# Nanobody design against cytidine deaminase

The target is a cytidine deaminase from the Terrabacteria group.

Target sequence: MKIDYDKIYISASQARENAYAPYSRFSVGAAVLLRDGRIVAGANVENASYPLAICAERAALTAAYGAGARKEDIAAIGVVGATDLPISPCGACRQVIAELMDADAEVILYNLKKEKKIFRVKDLLPYPFEAGVLSDER

Starting nanobody, numbered sequentially along the chain: QVQLQESGGGLVQAGGSLRLSCAASGSSSINNIEGWYRQAPGKEREFVAAILSKGSTIYADSVKGRFTISRDNAKNTVYLQMNSLKPEDTAVYYCAVFNITTMTVDYWGQGTQVTVSS

Predicted structure:
Amino acid sequence: MKIDYDKIYISASQARENAYAPYSRFSVGAAVLLRDGRIVAGANVENASYPLAICAERAALTAAYGAGARKEDIAAIGVVGATDLPISPCGACRQVIAELMDADAEVILYNLKKEKKIFRVKDLLPYPFEAGVLSDER
Amino acid sequence: QVQLQESGGGLVQAGGSLRLSCAASGSSSINNIEGWYRQAPGKEREFVAAILSKGSTIYADSVKGRFTISRDNAKNTVYLQMNSLKPEDTAVYYCAVFNITTMTVDYWGQGTQVTVSS
């Protein structure tokens, strides 16, 4: 599949306009590209109880899964934020990506100047927490 | 159903300027993402610029700083101001309306030719 990076950036940027970030004032958008060409987008939604905040990547990925997608259906995720360099996902968001996307799927990180860095999922979080560890204690 | 009509194309010398217009007619007011694409002979259609639902703008790297997209909602019209034109900008320019839910182009204009001579 040939990835249309402009479509991802436009979609993530459109989602970012709908972010709910009254506490940090830091709005992030994300767009999940499915292998059939569909896009599922999301934005961060903060909460007064800060641990309950949901990052844009998680919002987009959980919506994609809620619509019936699975990791083999996901070609890429794009993430955009108002940062000097292309946005860097936090560690929690990297674990969500590692769980819900294939290791070789693309992660495209943007700023508002459309500058980008492209990673594979496996490049973002070394030695992620994996389900195999859980089964060893059963 | 939405119909899109581009205008403002033509022949211009390198370094010159043109302003393209895209008038929308038909069923609804523009509450979607509008944009401009271009297609040079023998090449695939490529993204040029977009204006998002709340007014933020996005540009292809090749046109950033030279082109400006804007929207007049009262006239249902999207504009592309093209400054410092280069021969590489020669193409048919298409306006487009994106479906905000699917992020696909629902409507394309007929296209308007822009030719930049050296």

All structures and effects described here come from computation, and none was measured in an experiment.

## Trial 1: S53T, I58K and M103F

In the binder's CDR2, S53 hydrogen-bonds to target Q14 and E17, while I58 rests against target Y9, I10 and K114. In CDR3, M103 lies on target I10, S11 and I39.

With all three swapped, predicted affinity decreases sharply, and the starting design remains the running best. T53 holds Q14 but not E17, K58 keeps only Y9, and F103 trades I10 for Q14 and A41. Binder Y59 gains a backbone bond to K114, but binder K54 and S56 lose bonds to N18 and E17. Uncovering the hydrophobic I10 and loosening the hold on E17 are plausible costs, though no single swap can be blamed.

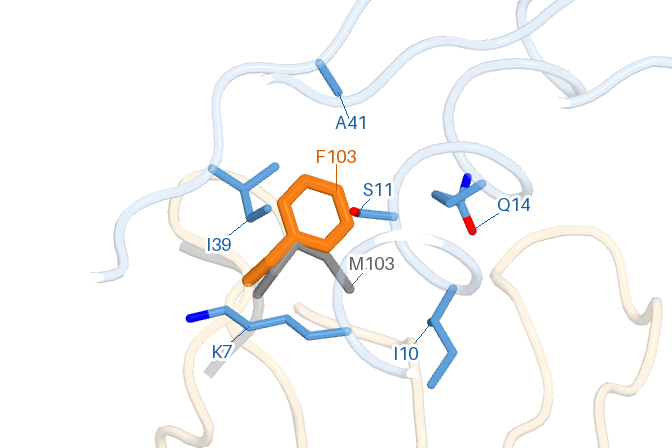
M103F beside target I10, S11, Q14, I39 and A41, with the old side chain in gray, the new one in orange and target residues in blue. Each close-up shows one of several predicted models, with close polar atoms joined by dashes; the text follows the consensus of the predictions, so the two can differ.

## Trial 2: S56M and Y59F

Binder S56, in CDR2, hydrogen-bonds to target E17 through both backbone and side chain. Nearby Y59 only grazes target K114.

Predicted affinity is essentially unchanged, so neither swap is kept. M56 retains the backbone bond and reaches target Y9 and S13, F59 makes a backbone bond to K114, and binder M103 picks up target K7. These additions may just offset the lost serine hydroxyl.

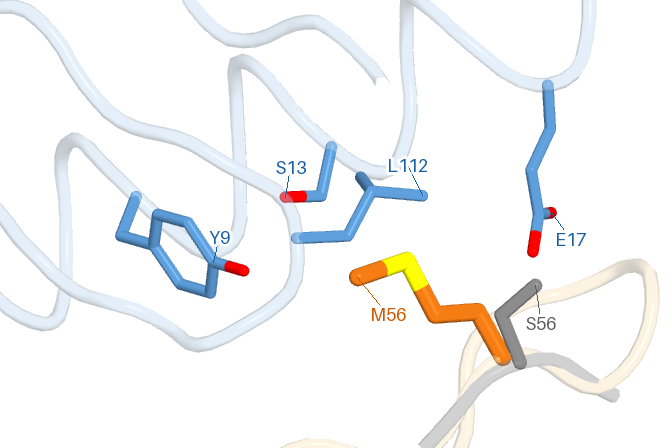
S56M with target Y9, S13, E17 and L112.

## Trial 3: S53F, I58M and T102D

These swaps remove the binder hydroxyl at 53 that serves target Q14 and E17, and the branched I58 that sits on target Y9, I10 and K114. They also put a charge at CDR3 position 102, which skims target I39.

The result is a large decrease in predicted affinity, and the swaps are dropped. The variant cannot be placed reliably on the target, so there are no contacts to interpret. A bulky ring at a polar site is one suspect among the three changes.

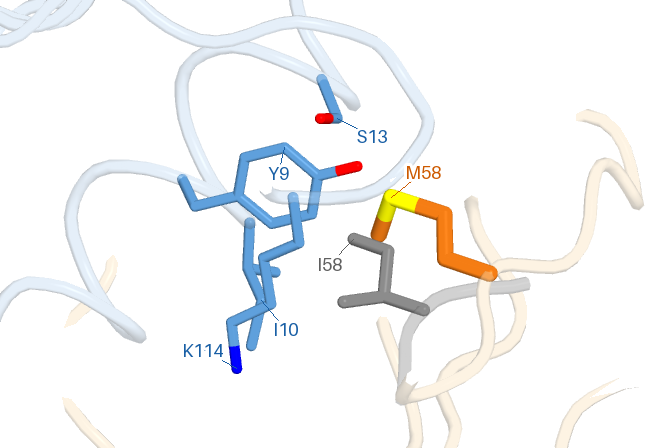
I58M with target Y9, I10, S13 and K114.

## Trial 4: I33V, S53E and I58T

Binder I33, in CDR1, covers target I10 and Q14, and I58 also touches I10, along with Y9 and K114. Both get smaller, while S53, a partner of target Q14 and E17, becomes acidic.

Predicted affinity decreases, leaving the running best as it was. V33 reaches only Q14 and T58 only Y9, so both let go of I10. E53 bonds to Q14 alone, and binder S56 loses its backbone bond to E17. Reduced hydrophobic burial and repulsion between E53 and target E17 could each contribute.

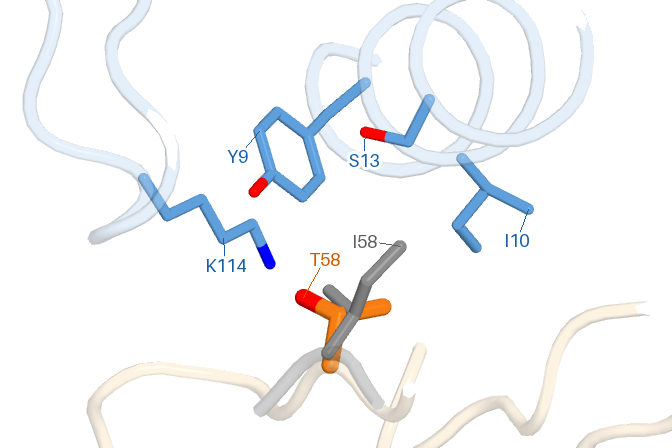
I58T with target Y9, I10, S13 and K114.

## Trial 5: L52Q

L52, in the binder's CDR2, lies against S13, Q14 and E17 on a target helix. Glutamine offers a polar side chain of broadly similar size.

Predicted affinity decreases steeply, and leucine stays. No dependable binding mode emerges. Although its target neighbors are polar, leucine probably fits against their carbon atoms in a way that a flexible amide cannot.

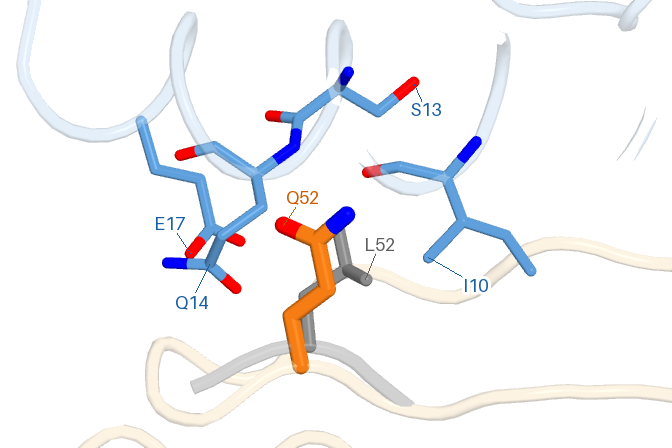
L52Q laid onto the earlier design's pose, with target I10, S13, Q14 and E17.

## Trial 6: L52Y

The same binder leucine, in contact with target S13, Q14 and E17, now gives way to an aromatic ring bearing a hydroxyl.

A large decrease in predicted affinity rules the swap out. The model again fails to settle on a complex. Tyrosine may be too long and rigid for the space between CDR2 and the helix.

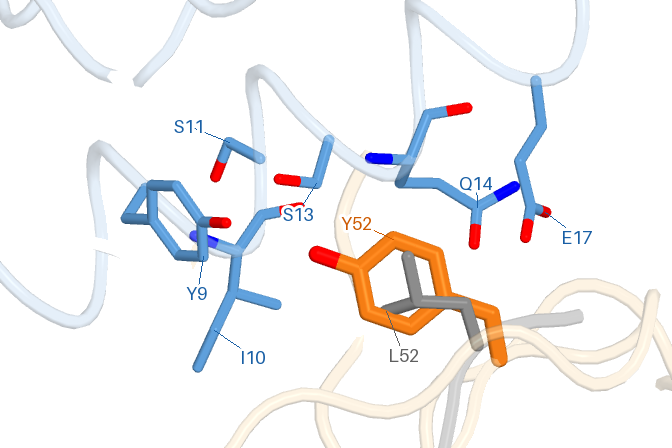
L52Y overlaid on the earlier design's pose, with target Y9, I10, S11, S13, Q14 and E17.

## Trial 7: S53Y

Binder S53 bonds to target Q14 and E17 through its hydroxyl, and to Q14 through its backbone. Tyrosine also carries a hydroxyl, much farther from the main chain.

Predicted affinity decreases greatly, so serine is retained. Y53 keeps only the backbone bond to Q14, and binder S56 loses its backbone bond to E17. The site appears to need a hydroxyl held close to the loop.

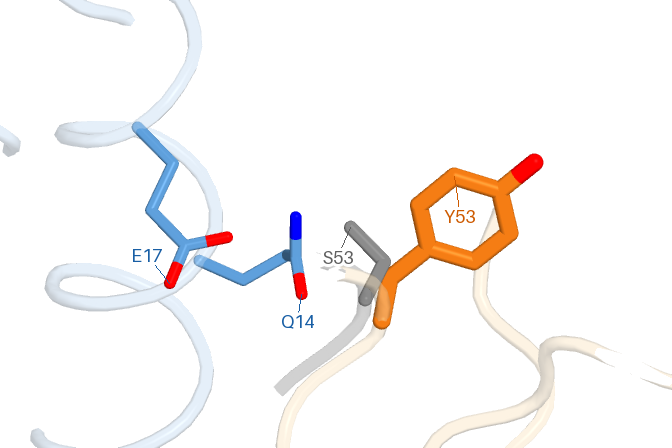
S53Y with target Q14 and E17.

## Trial 8: L52M

Methionine keeps binder position 52 hydrophobic, but removes the branch of the leucine that nestles against target S13, Q14 and E17.

Even this conservative swap brings a large decrease in predicted affinity and is discarded. The variant has no trustworthy placement. Taken with glutamine and tyrosine, it suggests that leucine's compact shape matters as well as its hydrophobicity.

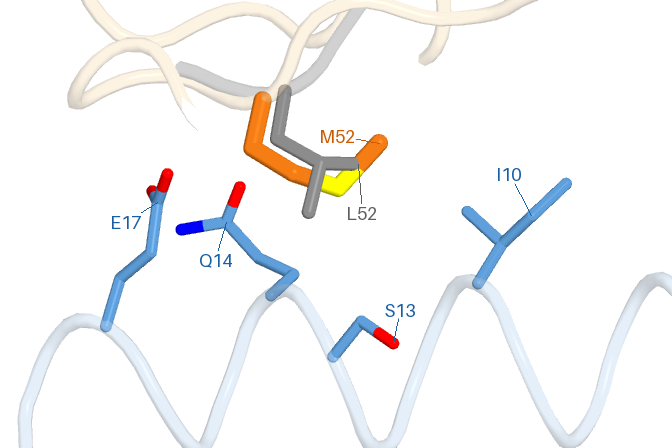
L52M with target I10, S13, Q14 and E17.

## Trial 9: D106R

Binder D106, at the end of CDR3, has no consistent contact with the target. Arginine reverses its charge.

Predicted affinity holds about level, and the swap is not carried forward. R106 finds no steady partner either, so the position is probably too far from the interface for its charge to matter much.

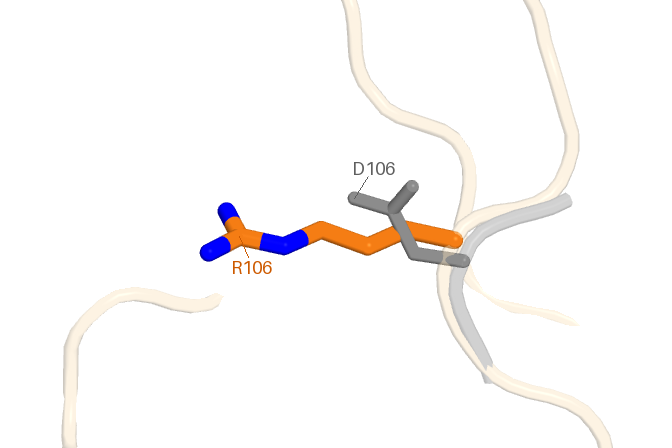
D106R, with no target residue close enough to be drawn.

## Trial 10: K54T

K54, in the binder's CDR2, lies along target E17, bonds to it through its own backbone, and also reaches the E17 backbone and target N18. Threonine is shorter and uncharged.

Predicted affinity decreases substantially, and lysine stays. T54 still touches and hydrogen-bonds to E17, but the backbone bonds and the link to N18 disappear. Binder L52 also slips off E17, and S56 loses its backbone bond there. Lysine's reach, and perhaps its charge near the helix end, seems to help seat the whole loop.

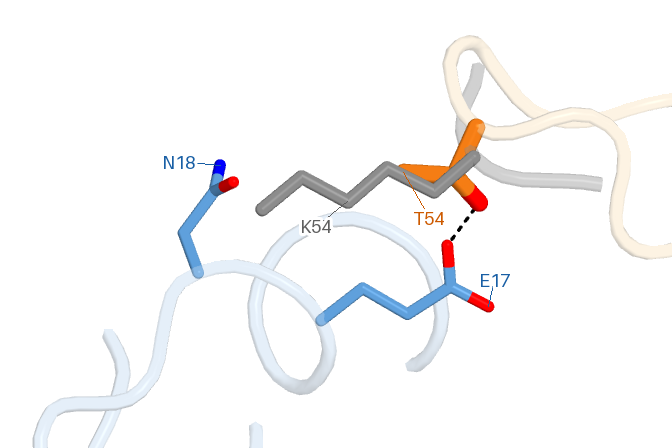
K54T with target E17 and N18.

## Trial 11: S56T

Binder S56 holds target E17 with backbone and side-chain hydrogen bonds. Threonine keeps the hydroxyl and adds a methyl group.

Predicted affinity increases, and this variant becomes the running best. T56 preserves the bonds and adds close packing against E17, while binder S53 gains a backbone bond to the same glutamate. The branched side chain likely steadies the loop without giving up the hydroxyl, which methionine lacked in trial 2.

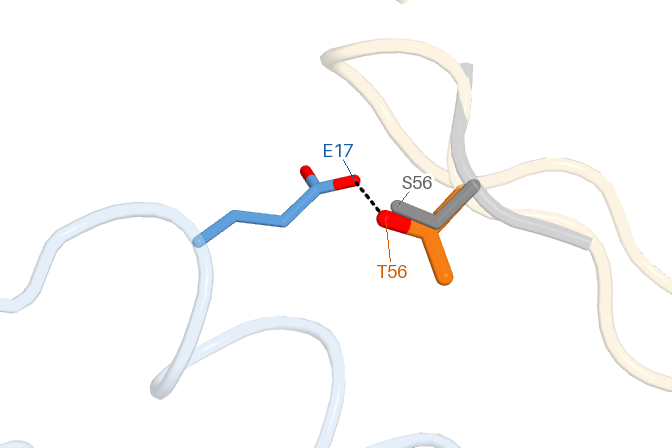
S56T with target E17.

## Trial 12: S53T, M103A and T104D

Binder S53 now bonds to target Q14 and E17 through both backbone and side chain. In CDR3, M103 covers target I10, S11 and I39, and T104 just brushes target K7.

Together the swaps increase predicted affinity, and all three join the running best. T53 keeps serine's bonds and also presses against Q14. A103 gives up S11 and I39 but touches K7 and I10, and D104 forms a salt bridge with K7.

The charge pair is an appealing explanation, but its effect is not isolated. S53T was also part of trial 1, where it lost E17, so its value may depend on the swaps around it.

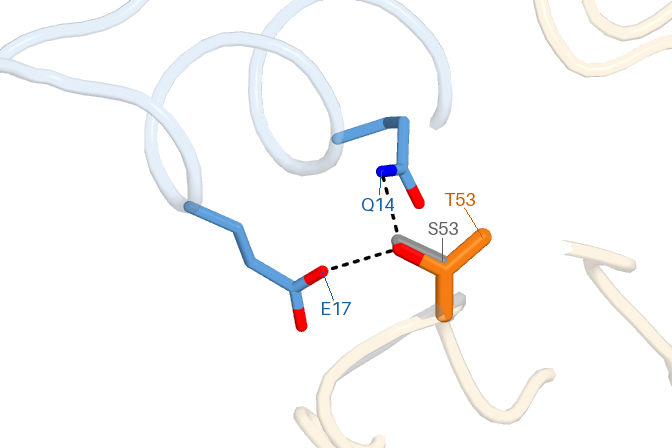
S53T with target Q14 and E17.

## Trial 13: T101H

Binder T101, in CDR3, makes only glancing contact with target S11 and I39. Histidine puts a larger, polar ring there.

There is no appreciable change in predicted affinity, and threonine is kept. H101 is just as loosely associated with S11 and I39, which suggests that this side chain contributes little.

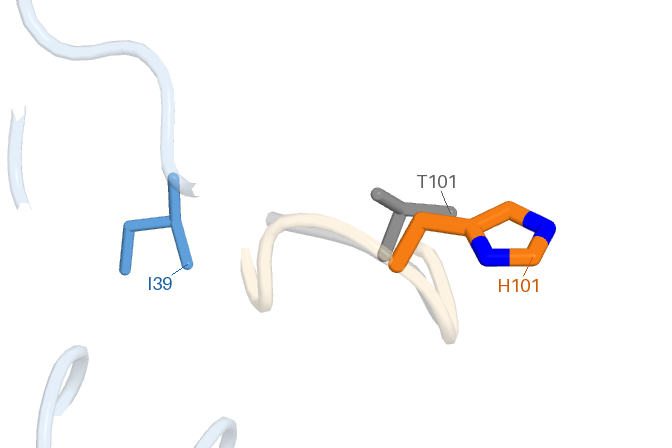
T101H with target I39.

## Trial 14: F98L and I100T

In the binder's CDR3, F98 rests on target I10 and I100 on target Q14. The first becomes a smaller hydrophobic residue and the second a small polar one.

Predicted affinity increases, making this the new running best. L98 still meets I10, while T100 has little contact with Q14. These contacts do not explain the gain. Smaller side chains may let CDR3 settle more comfortably, but neither swap is tested alone.

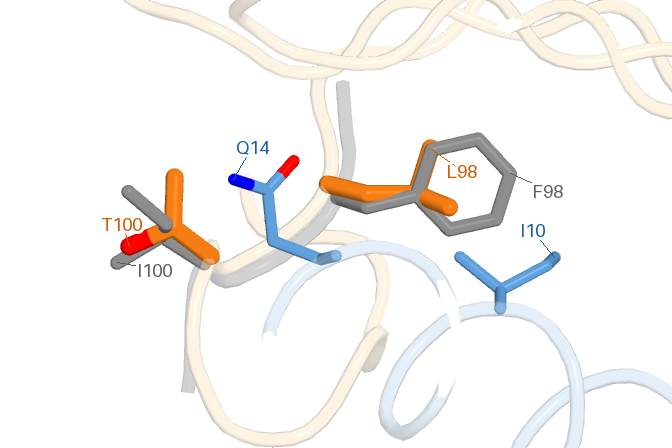
F98L and I100T with target I10 and Q14.

## Trial 15: L52Y, T101A and T102S

In the running best, binder T101 makes a backbone bond to target S11 and T102 leans on target I39. Both are trimmed, while tyrosine replaces L52 against target S13, Q14 and E17.

Predicted affinity decreases drastically, and none of the swaps is kept. The complex is too uncertain to yield contacts. L52Y alone had a similar effect in trial 6, so it is the likely cause, and little can be learned about the CDR3 swaps.

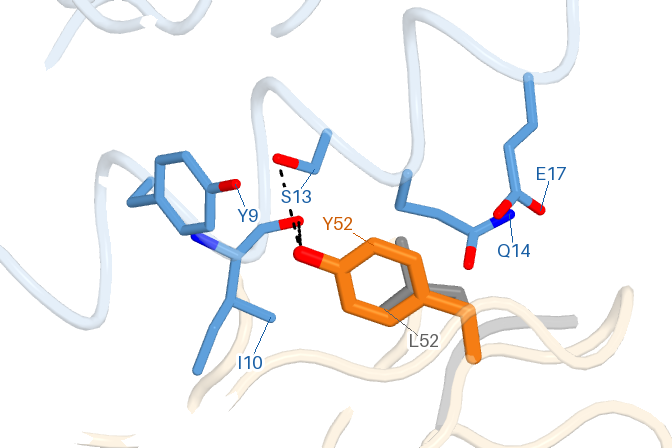
L52Y with target Y9, I10, S13, Q14 and E17.

## Trial 16: G55V and D104V

Binder G55, in CDR2, makes a backbone bond to target E17, and D104 pairs with target K7. Both become valine.

Predicted affinity decreases, so the running best stands. V55 keeps the backbone bond, but binder K54 loses target N18. V104 touches K7 but cannot form a salt bridge. Either the missing charge pair or strain from a branched residue in the CDR2 turn could be responsible.

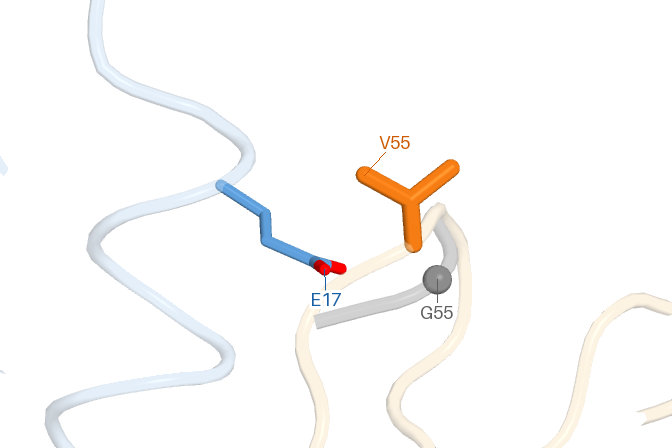
G55V with target E17.

## Trial 17: L52P

Proline replaces the binder leucine that spans target S13, Q14 and E17, shortening the side chain and restricting the backbone.

The swap decreases predicted affinity and is set aside. P52 touches only Q14. Binder K54 gains a backbone bond to Q14, but T53 loses its bonds there and I33 leaves target I10. Proline seems compact enough to allow docking, yet too short or rigid to keep its neighbors in place.

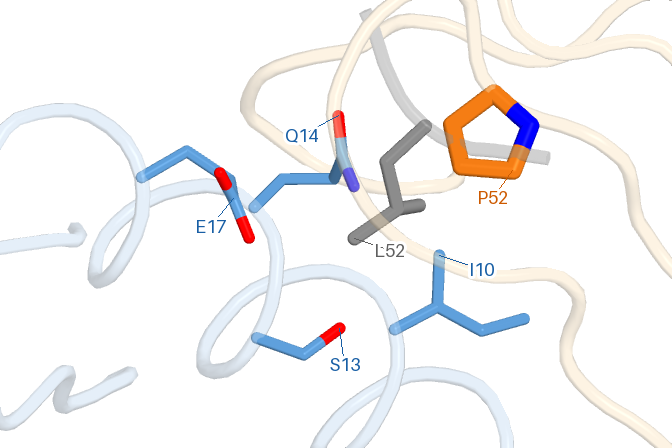
L52P with target I10, S13, Q14 and E17.

## Trial 18: G55K

Binder G55 meets target E17 through its backbone alone. Lysine adds a long, positive side chain near that glutamate.

Predicted affinity stays much the same, and glycine remains. K55 has only slight contact with E17, without the backbone bond or a salt bridge. The position evidently tolerates a flexible side chain, but an opposite charge nearby does not guarantee a pairing.

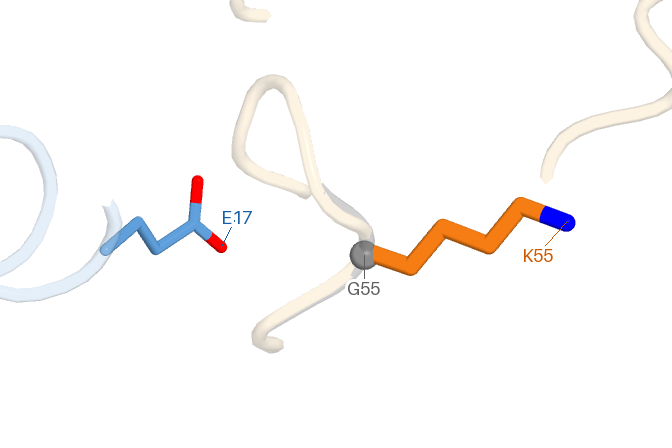
G55K with target E17.

## The best design

The best design overall comes from trial 14 and carries S53T, S56T, F98L, I100T, M103A and T104D. Its interface is modelled with confidence, and its predicted affinity is far higher than that of the starting nanobody.

Final sequence: QVQLQESGGGLVQAGGSLRLSCAASGSSSINNIEGWYRQAPGKEREFVAAILTKGTTIYADSVKGRFTISRDNAKNTVYLQMNSLKPEDTAVYYCAVLNTTTADVDYWGQGTQVTVSS

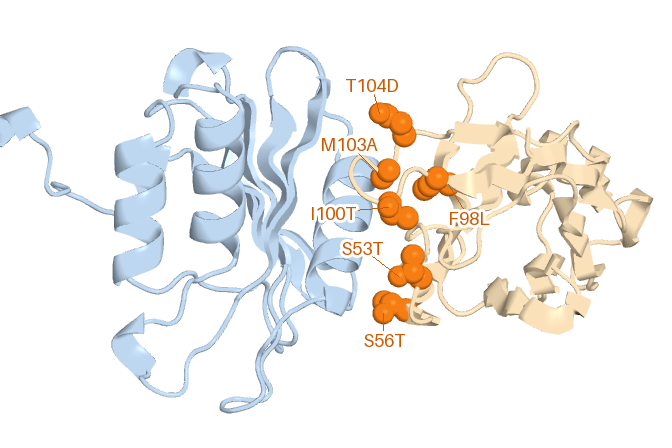
The whole final complex, with the target in pale blue, the binder in pale orange and the side chains that differ from the start as orange spheres.

## What this target wants from a binder

The predictions favor a binder that follows the target helix from D6 to N18. At its polar end, target Q14, E17 and N18 are held by CDR2. Binder position 52 wants leucine, since glutamine, tyrosine, methionine and proline all lower predicted affinity. Positions 53 and 56 suit short hydroxyl-bearing side chains, with the clearest evidence for threonine at 56. Position 54 favors lysine over the shorter threonine, and glycine suffices at 55.

Farther along, target I10 is covered by hydrophobic binder residues: I33, F47, I58, L98 and A103. I58 also meets target Y9 and K114, and F47 meets D6. At the edges, binder D104 pairs with target K7, T102 rests on I39, and framework K64 bonds to the backbone of K113. Smaller residues at 98, 100 and 103 and an acid at 104 are favored, though only as parts of combined swaps.

The predictions argue against replacing L52, placing aromatic or acidic residues at 53, shortening K54, or uncovering target I10, with the warnings on acids and I10 resting on combined swaps. The single swaps tried at binder positions 55, 101 and 106 bring no predicted gain.